# Designing an antibody Fv against a Pedobacter cold shock protein

Target, a CspA-family cold shock protein: MRTTGKVKWFNSAKGFGFITPEDGGKDIFVHFSAIAGDSFRELNEGDSVEFELNEGKKGPEASNVTVL

Starting Fv, numbered sequentially along each chain: VH: QVQLQESGPGLVKPSETLSLTCTVSGGGYDIDFLNLGWIRQPPGKGLEWIGSITGGRTTLYNPSLKSRVTISVDTSKNQFSLKMNSMTAADTAVYYCARIRVRFRRRRRRYTEAWFDYWGQGTLVTVSS VL: QSALTQPPSVSGAPGQRVAISCTGSSANIDDGNVIHWYQQLPRTAPKLLIYGANKRPSGVPDRFSGSQSGTSASLVITGLQPEDEADYFCQSYLSGSSRFVFGTGTKVTVL

Structure prediction before any mutation:
């Protein structure tokens, strides 16, 4: 299931951050390794993203994250 | 604040291989999550991008140099390295490592903005007998 | 060739306005090639001055501004100061070919 949201923040030093979902649910964890991309992997605060929502061990987690 | 420090020999003989290392420190940064590049500047001349590595270990090279260049990362030492074969006098330059920032955009189509937001101080490499 | 062309030099007296152009070759630049700018003071490394065509990183004075229309970009320095005497380079990332391209460089002289 693909959904959308905006990057709330991303800590490039630690390689993770959170996405605020468009539907207003809880913030969704995103790890650097989940970022889909051409040559570079980075998320910036305020980026609009599309992703697959999964249930991780510590709560909702994003995978296959694409910047729109 | 991330810190980037270039190190390596200041003098290389013609036809030999240059090896440079950029050590990443400060700010708790893990090199696995950084986008980094090598840029050079011959004395009194402009800037030339050599190549880069993304946090996913994907390398990109300037096509004009690609046959002679290898870029790698050693995660255990937090080091970003450049190897350049077959050095000539034309390769005399100040060599910089720099952090790359990116922003993904969509206008008429998707594209990437990428720029160098922090630079090391550079190291001069002279190619001479 | 994918080159960004800048004037070799510009000059101005203290307090004046100078502008530096950055123009891509027509075959290799489009609306997606956003221009970034670097200042290189004598004997130092380049420093990011403007990114995303018109954004200033923290610590860059507001007398530096950038703009871009199509394949042409401009860096403007108002209230020119003696410490602004430096080389200035524009840069783009060609997303279609995954290459970084720097401009030819412009020397700013403060009279």
């Amino acid at each position: 299931m693909r959904t959308t949201g905006k990057v709330k923040w991303f800590n490039s030093a630690k390689g993770f951050g959170f996405i605020t979902p468009e539907d207003g649910g809880k913030d969704i964890f995103v790890h650097f390794s989940a970022i889909a991309g051409d040559s570079f992997r980075e998320l910036n605060e305020g980026d609009s993203v599309e992703f697959e929502l999964n249930e991780g061990k510590k709560g909702p987690e994003a995978s296959n994250v694409t910047v729109l | 604040q991330v810190q980037l420090q270039e190190s390596g020999p200041g003098l290389v003989k013609p036809s030999e291989t240059l090896s440079l290392t950029c050590t990443v420190s400060g700010g708790g940064y893990d090199i696995d999550f950084l986008n980094l590049g090598w840029i050079r500047q011959p004395p009194g001349k402009g800037l030339e991008w050599i190549g880069s590595i993304t946090g996913g270990r994907t390398t990109l090279y300037n096509p004009s140099l690609k046959s002679r260049v290898t870029i790698s990362v050693d995660t255990s030492k937090n080091q970003f390295s450049l190897k350049m074969n077959s050095m000539t006098a034309a390769d005399t330059a100040v060599y910089y490592c720099a952090r790359i920032r990116v922003r993904f955009r969509r206008r008429r189509r998707r594209y990437t903005e990428a720029w160098f937001d922090y630079w090391g101080q550079g190291t001069l490499v002279t190619v001479s007998s | 060739q994918s080159a960004l062309t800048q004037p070799p030099s510009v000059s101005g007296a203290p307090g004046q306005r100078v502008a530096i152009s950055c123009t891509g070759s027509s075959a290799n630049i489009d609306d997606g090639n956003v221009i970034h700018w670097y200042q290189q003071l004598p004997r130092t490394a380049p420093k990011l001055l403007i990114y995303g065509a018109n954004k200033r990183p923290s610590g860059v004075p507001d007398r530096f501004s950038g703009s871009q229309s199509g394949t042409s970009a401009s860096l403007v320095i108002t209230g020119l100061q003696p410490e602004d005497e430096a080389d200035y380079f524009c840069q783009s990332y060609l997303s279609g070919s995954s290459r970084f391209v720097f401009g030819t460089g412009t020397k700013v002289t403060v009279l």

Every structure and every change in binding here is a computational prediction, unconfirmed by measurement.

## The CDR-H3 loop

Problem: Trial 1 is heavy-chain F104R+F116Y, both in CDR-H3. F104 rests against target V67, while F116 has no steady contact. Is the variant predicted to bind worse than the starting design?

Solution: No, better, and it becomes the baseline. R104 keeps the V67 contact, forms a salt bridge with target D38 and hydrogen-bonds to the target's E42 backbone. Arginine plausibly suits this mixed acidic and greasy patch, though Y116, still out of contact, may contribute.

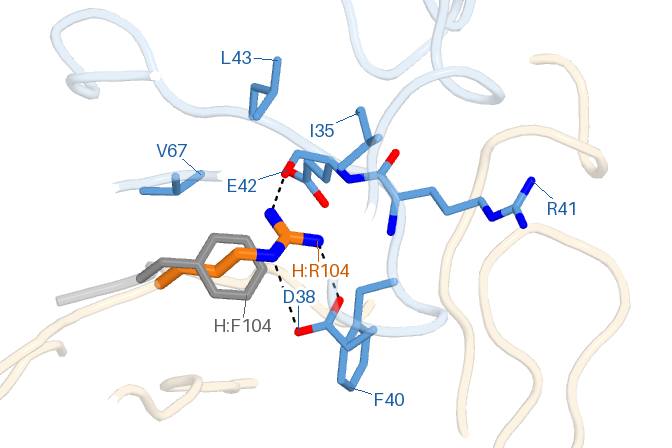
Heavy-chain F104R near target D38, E42 and V67, with the old side chain gray, the new one orange and target residues blue. Only one of the repeated predictions is pictured each time, with dashes for its possible hydrogen bonds; a bond that most other predictions lack is treated as absent in the text.

## CDR-H1 and CDR-H2

Problem: Trial 2 is heavy-chain F33R+T54I. F33, in CDR-H1, lies against target A13, K14, G15 and F32. T54, in CDR-H2, hydrogen-bonds to target S39 and touches F40. Does predicted binding match, exceed or fall short of the baseline?

Solution: It falls far short, and the complex cannot be modelled reliably. Isoleucine lacks threonine's hydroxyl, and arginine may be unwelcome beside target K14.

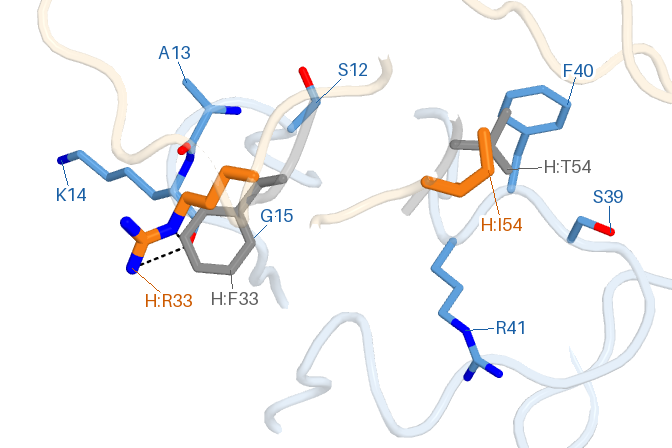
Heavy-chain F33R+T54I with target K14, S39 and F40.

Problem: Trial 3 is heavy-chain Y29R+F33R. Y29, also in CDR-H1, leans on target A13, and F33 covers the same patch as before. What is the predicted outcome?

Solution: A reduction, again without a trustworthy pose. Trading aromatic rings for positive charges near target K14 could cost packing and add repulsion.

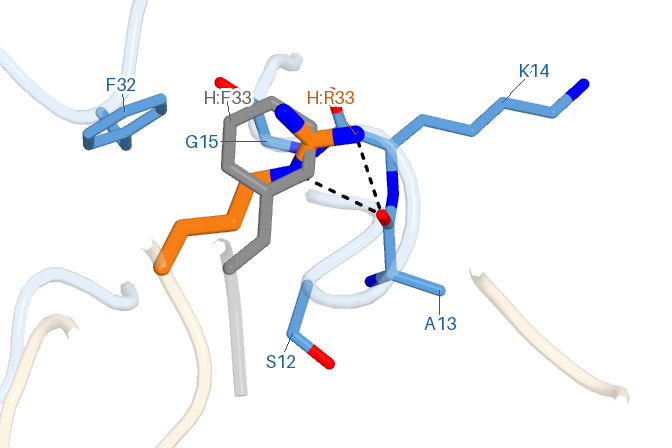
Heavy-chain F33R with target A13, K14 and F32.

Problem: Trial 4 is heavy-chain L34S+N35V in CDR-H1. L34 has no steady contact, while N35 touches target F40 and hydrogen-bonds to its backbone and to E42. Should we worry about binding?

Solution: Yes, it is predicted to worsen greatly, and the pose is uncertain. Valine's side chain cannot make those hydrogen bonds, a likely cost, although S34 may also disturb the loop.

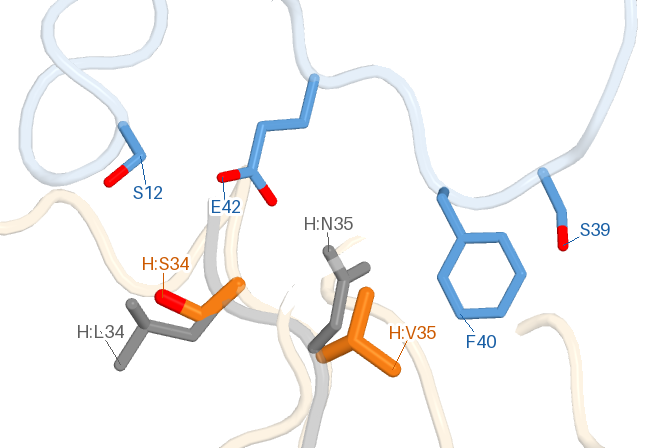
Heavy-chain L34S+N35V, laid onto the earlier design's pose, near target F40 and E42.

## The rim and the centre

Problem: Trial 5 is heavy-chain D32E+R103Y. D32, in CDR-H1, grazes target F32, and R103, in CDR-H3, grazes target N44. Would these swaps be an upgrade?

Solution: Yes, a predicted upgrade, and the new baseline. E32 still only brushes target F32, and Y103 brushes target N44 and D47. Elsewhere, heavy-chain R104 settles against target D38 and heavy-chain R106 against target L68, while heavy-chain F33 leaves target A13. The benefit may therefore be indirect, through loop positioning.

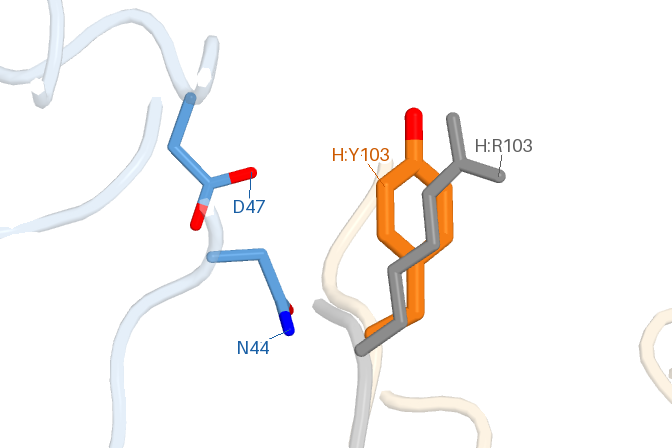
Heavy-chain R103Y with target N44 and D47.

Problem: Trial 6 is heavy-chain F33Y+R104L. F33 touches target K14, G15 and F32, while R104 engages target D38, E42 and V67. Is predicted binding worse than the baseline's?

Solution: Yes, far worse, with no dependable pose. Leucine can supply neither the salt bridge nor the side-chain hydrogen bond of arginine, a plausible cause that cannot be separated from the added hydroxyl of Y33.

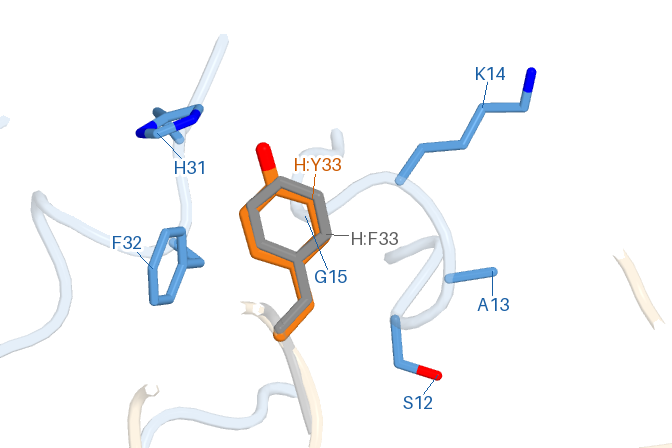
Heavy-chain F33Y with target K14, G15 and F32.

Problem: Trial 7 combines heavy-chain E32D with light-chain S98G. E32 skims target F32, and S98, in CDR-L3, has no steady contact. Is predicted binding retained, raised or lowered?

Solution: It is lowered sharply. D32 skims target R41 instead, and G98 remains out of contact. Heavy-chain N35 loses its bond to target E42, and heavy-chain I100 and R104 lose packing against target F40 and D38, respectively. Small peripheral changes seem able to unsettle the centre.

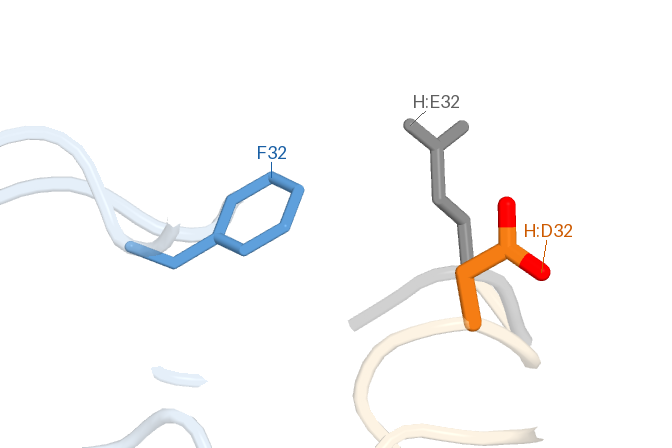
Heavy-chain E32D with target F32.

Problem: Trial 8 is heavy-chain R101D+Y103R in CDR-H3. R101 forms a salt bridge with target E42, and Y103 lightly touches target N44 and D47. What happens to predicted binding?

Solution: It drops steeply. D101 puts a negative charge beside target E42, which also loses its bond to heavy-chain N35, and R103 only grazes target N44. Turning attraction into repulsion is the likeliest explanation.

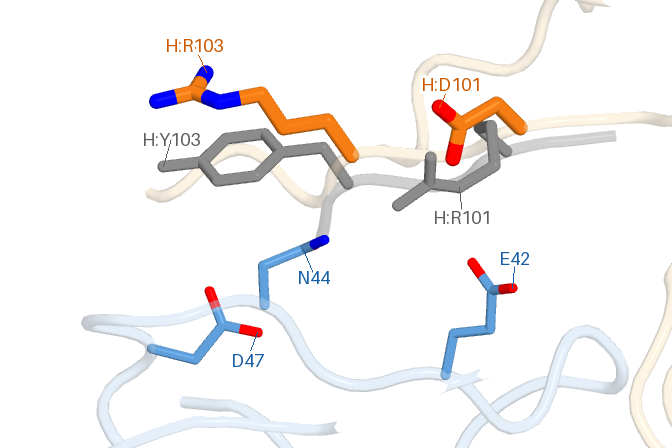
Heavy-chain R101D+Y103R with target E42, N44 and D47.

Problem: Trial 9 is heavy-chain G27T+Y103V. G27, in CDR-H1, just reaches target A13, and Y103 skims target N44 and D47. Is there cause for concern?

Solution: Yes, binding is predicted to be far weaker. T27 has no steady contact, V103 brushes only target N44, and heavy-chain R104 loses its packing against target D38. These modest changes hardly explain so large a loss.

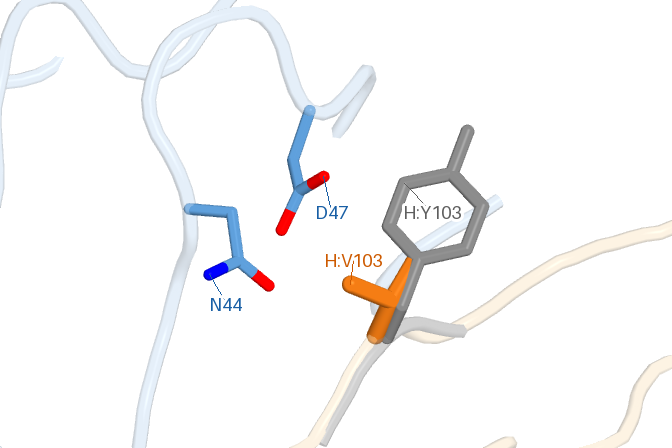
Heavy-chain Y103V with target N44 and D47.

Problem: Trial 10 combines heavy-chain I100L in CDR-H3 with light-chain Y93V in CDR-L3. Both original residues press against target F40. Would this be a step up?

Solution: No, it is a large predicted downgrade, with no reliable pose. Both replacements are hydrophobic, but valine is much smaller than tyrosine and leucine branches differently from isoleucine, so the fit around target F40 may suffer.

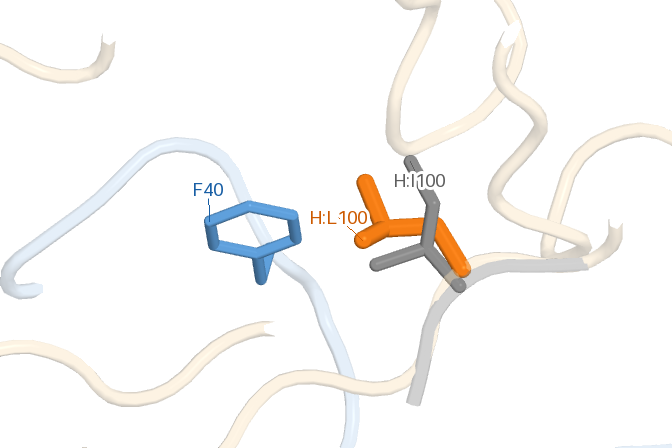
Heavy-chain I100L, laid onto the earlier design's pose, beside target F40.

## Across the heavy-chain loops

Problem: Trial 11 is heavy-chain G28D+T58D. G28, in CDR-H1, grazes target A13, and T58, in CDR-H2, sits against target S39. Is the variant expected to bind worse than the baseline?

Solution: Yes, far worse, even though D28 gains a salt bridge with target K14 and D58 still touches target S39. Heavy-chain R104 loses its packing against target D38. The contacts leave the size of the loss unexplained, but a new salt bridge evidently guarantees nothing.

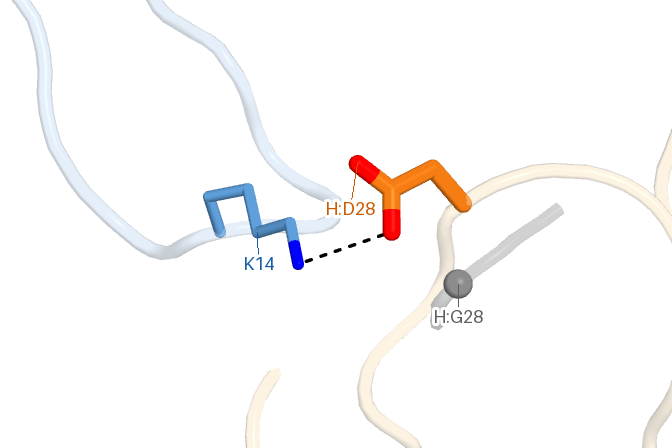
Heavy-chain G28D with target K14.

Problem: Trial 12 is heavy-chain F33M+T58G. F33 covers target K14, G15 and F32, and T58 meets target S39. Does predicted binding hold, rise or fall?

Solution: It falls a long way. M33 keeps target K14 and F32 but leaves G15, while G58 merely skims target G37. Despite some new contacts elsewhere, heavy-chain T54 and N35 lose their hydrogen bonds to target S39 and E42, respectively. Removing the T58 side chain may loosen CDR-H2.

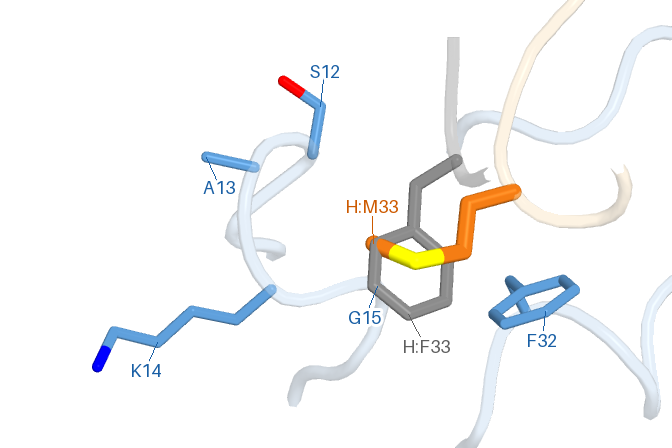
Heavy-chain F33M with target K14, G15 and F32.

Problem: Trial 13 is heavy-chain V102A+Y103E in CDR-H3. V102 nestles against target F40 and E42, and Y103 brushes target N44 and D47. What outcome is predicted?

Solution: Weaker binding. A102 still touches target F40 and gains a backbone hydrogen bond to E42, but no longer packs against that glutamate. E103 grazes only target N44. Thinner packing and an added negative charge near an acidic surface could both contribute.

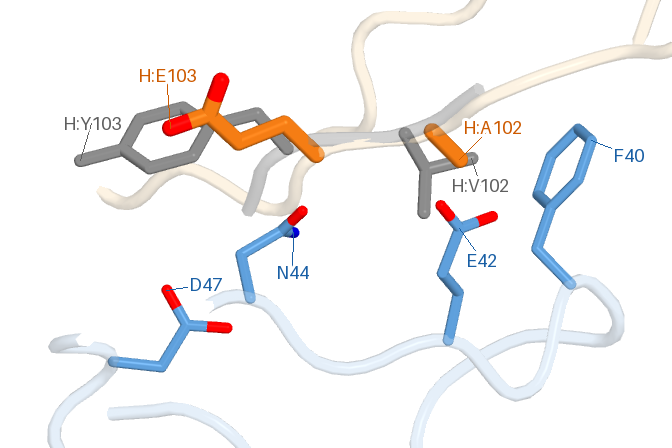
Heavy-chain V102A+Y103E with target F40, E42, N44 and D47.

Problem: Trial 14 is heavy-chain F33W+T58V. As before, F33 contacts target K14, G15 and F32, and T58 contacts target S39. Might this damage binding?

Solution: Yes, severely, by prediction. W33 keeps those contacts, adds target A13 and hydrogen-bonds to the target's S12 backbone, while V58 stays against target S39. Yet heavy-chain N35 loses its bond to target E42. The larger ring may gain at the edge by displacing the centre.

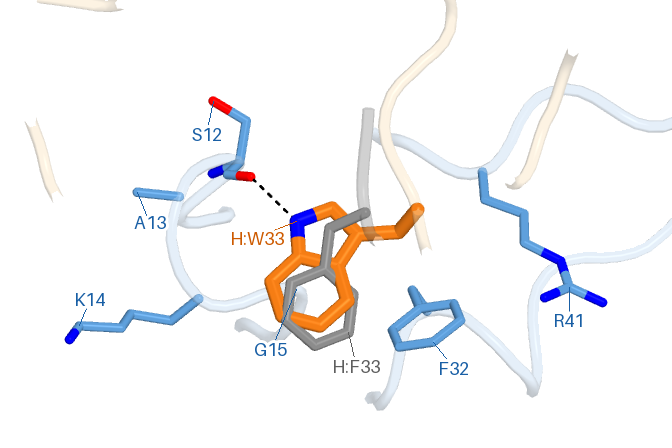
Heavy-chain F33W with target S12, A13, K14, G15 and F32.

Problem: Trial 15 is heavy-chain F33E+T58R, replacing the same ring beside target K14, G15 and F32 and the same threonine beside target S39. Would charges here be an upgrade?

Solution: No, predicted binding is much poorer, and the pose is unresolved. Glutamate might pair with target K14, but burying either new charge could cost more than it returns.

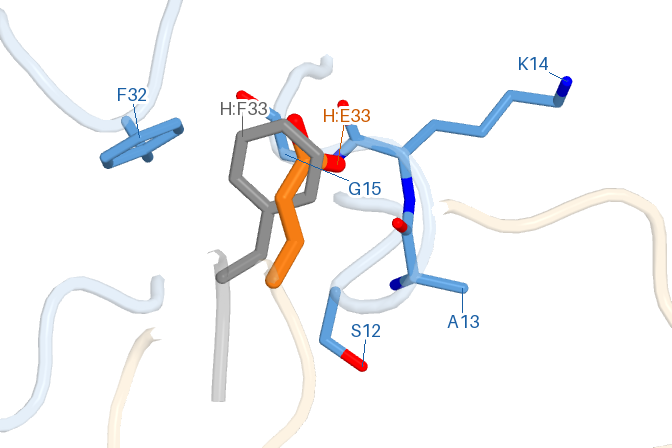
Heavy-chain F33E with target K14, G15 and F32.

Problem: Trial 16 is heavy-chain F33S+L34G. F33 lies over target K14, G15 and F32, while L34 makes no steady contact. Is predicted binding worse than the baseline's?

Solution: No, it is better, and this becomes the baseline. S33 touches only target F32, and G34 stays out of contact. Heavy-chain D30 and G55 gain backbone hydrogen bonds to target A13 and R41, respectively, and heavy-chain R57 meets target R41, although heavy-chain I100 leaves target F40. Every other replacement at position 33 was larger than serine, so shedding bulk may let the loops settle closer. Neither mutation was tried alone.

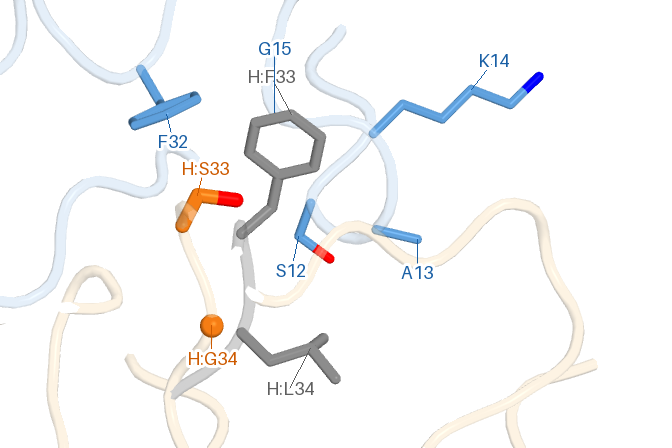
Heavy-chain F33S+L34G with target A13, K14, G15 and F32.

Problem: Trial 17 is heavy-chain R101L+Y103R. R101 pairs with target E42, and Y103 skims target N44 and D47. Does the variant keep, exceed or fall short of the baseline's predicted binding?

Solution: It falls far short, with no credible pose. Leucine cannot form the salt bridge, which fits the loss seen with aspartate, but Y103R accompanies both and may share responsibility.

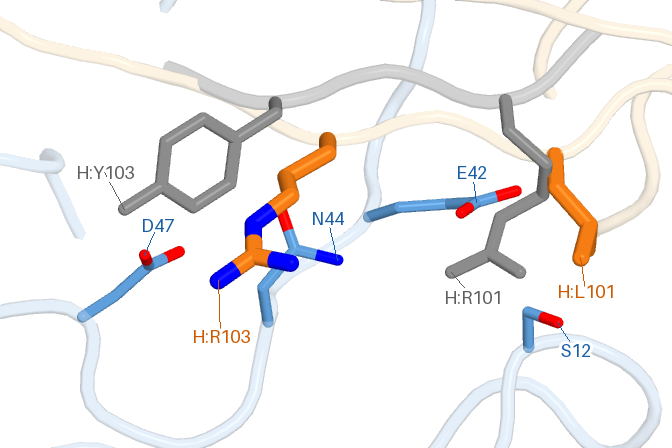
Heavy-chain R101L+Y103R with target E42, N44 and D47.

## What the target asks of a binder

The best design comes from trial 16 and carries heavy-chain D32E+F33S+L34G+R103Y+F104R+F116Y. It is predicted to bind far better than the starting design, with moderate confidence in the modelled interface.

Its sequence: VH: QVQLQESGPGLVKPSETLSLTCTVSGGGYDIESGNLGWIRQPPGKGLEWIGSITGGRTTLYNPSLKSRVTISVDTSKNQFSLKMNSMTAADTAVYYCARIRVYRRRRRRRYTEAWYDYWGQGTLVTVSS VL: QSALTQPPSVSGAPGQRVAISCTGSSANIDDGNVIHWYQQLPRTAPKLLIYGANKRPSGVPDRFSGSQSGTSASLVITGLQPEDEADYFCQSYLSGSSRFVFGTGTKVTVL

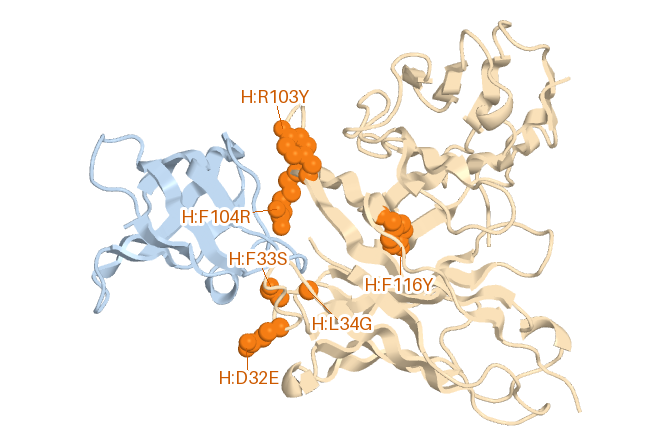
The final complex, with the target pale blue, the binder pale orange and side chains that differ from the start as orange spheres.

The predictions favor surrounding target F40 with close-fitting side chains, including heavy-chain V102 and light-chain Y93. Around this centre they favor arginines at heavy-chain 101 and 104, facing target E42 and D38, and hydrogen-bonding residues at heavy-chain 35 and 54, where asparagine reaches target E42 and the F40 backbone and threonine reaches target S39.

At the rim, they favor heavy-chain E32, T58 and Y103, with a small serine and glycine pair at heavy-chain 33 and 34. Because mutations always came in pairs, each individual preference remains an inference.

The predictions argue against negative charge beside target E42, long or bulky replacements at heavy-chain 33, and smaller side chains around target F40. Above all, they discourage gaining a contact at the edge while giving up the interactions with target D38 and E42.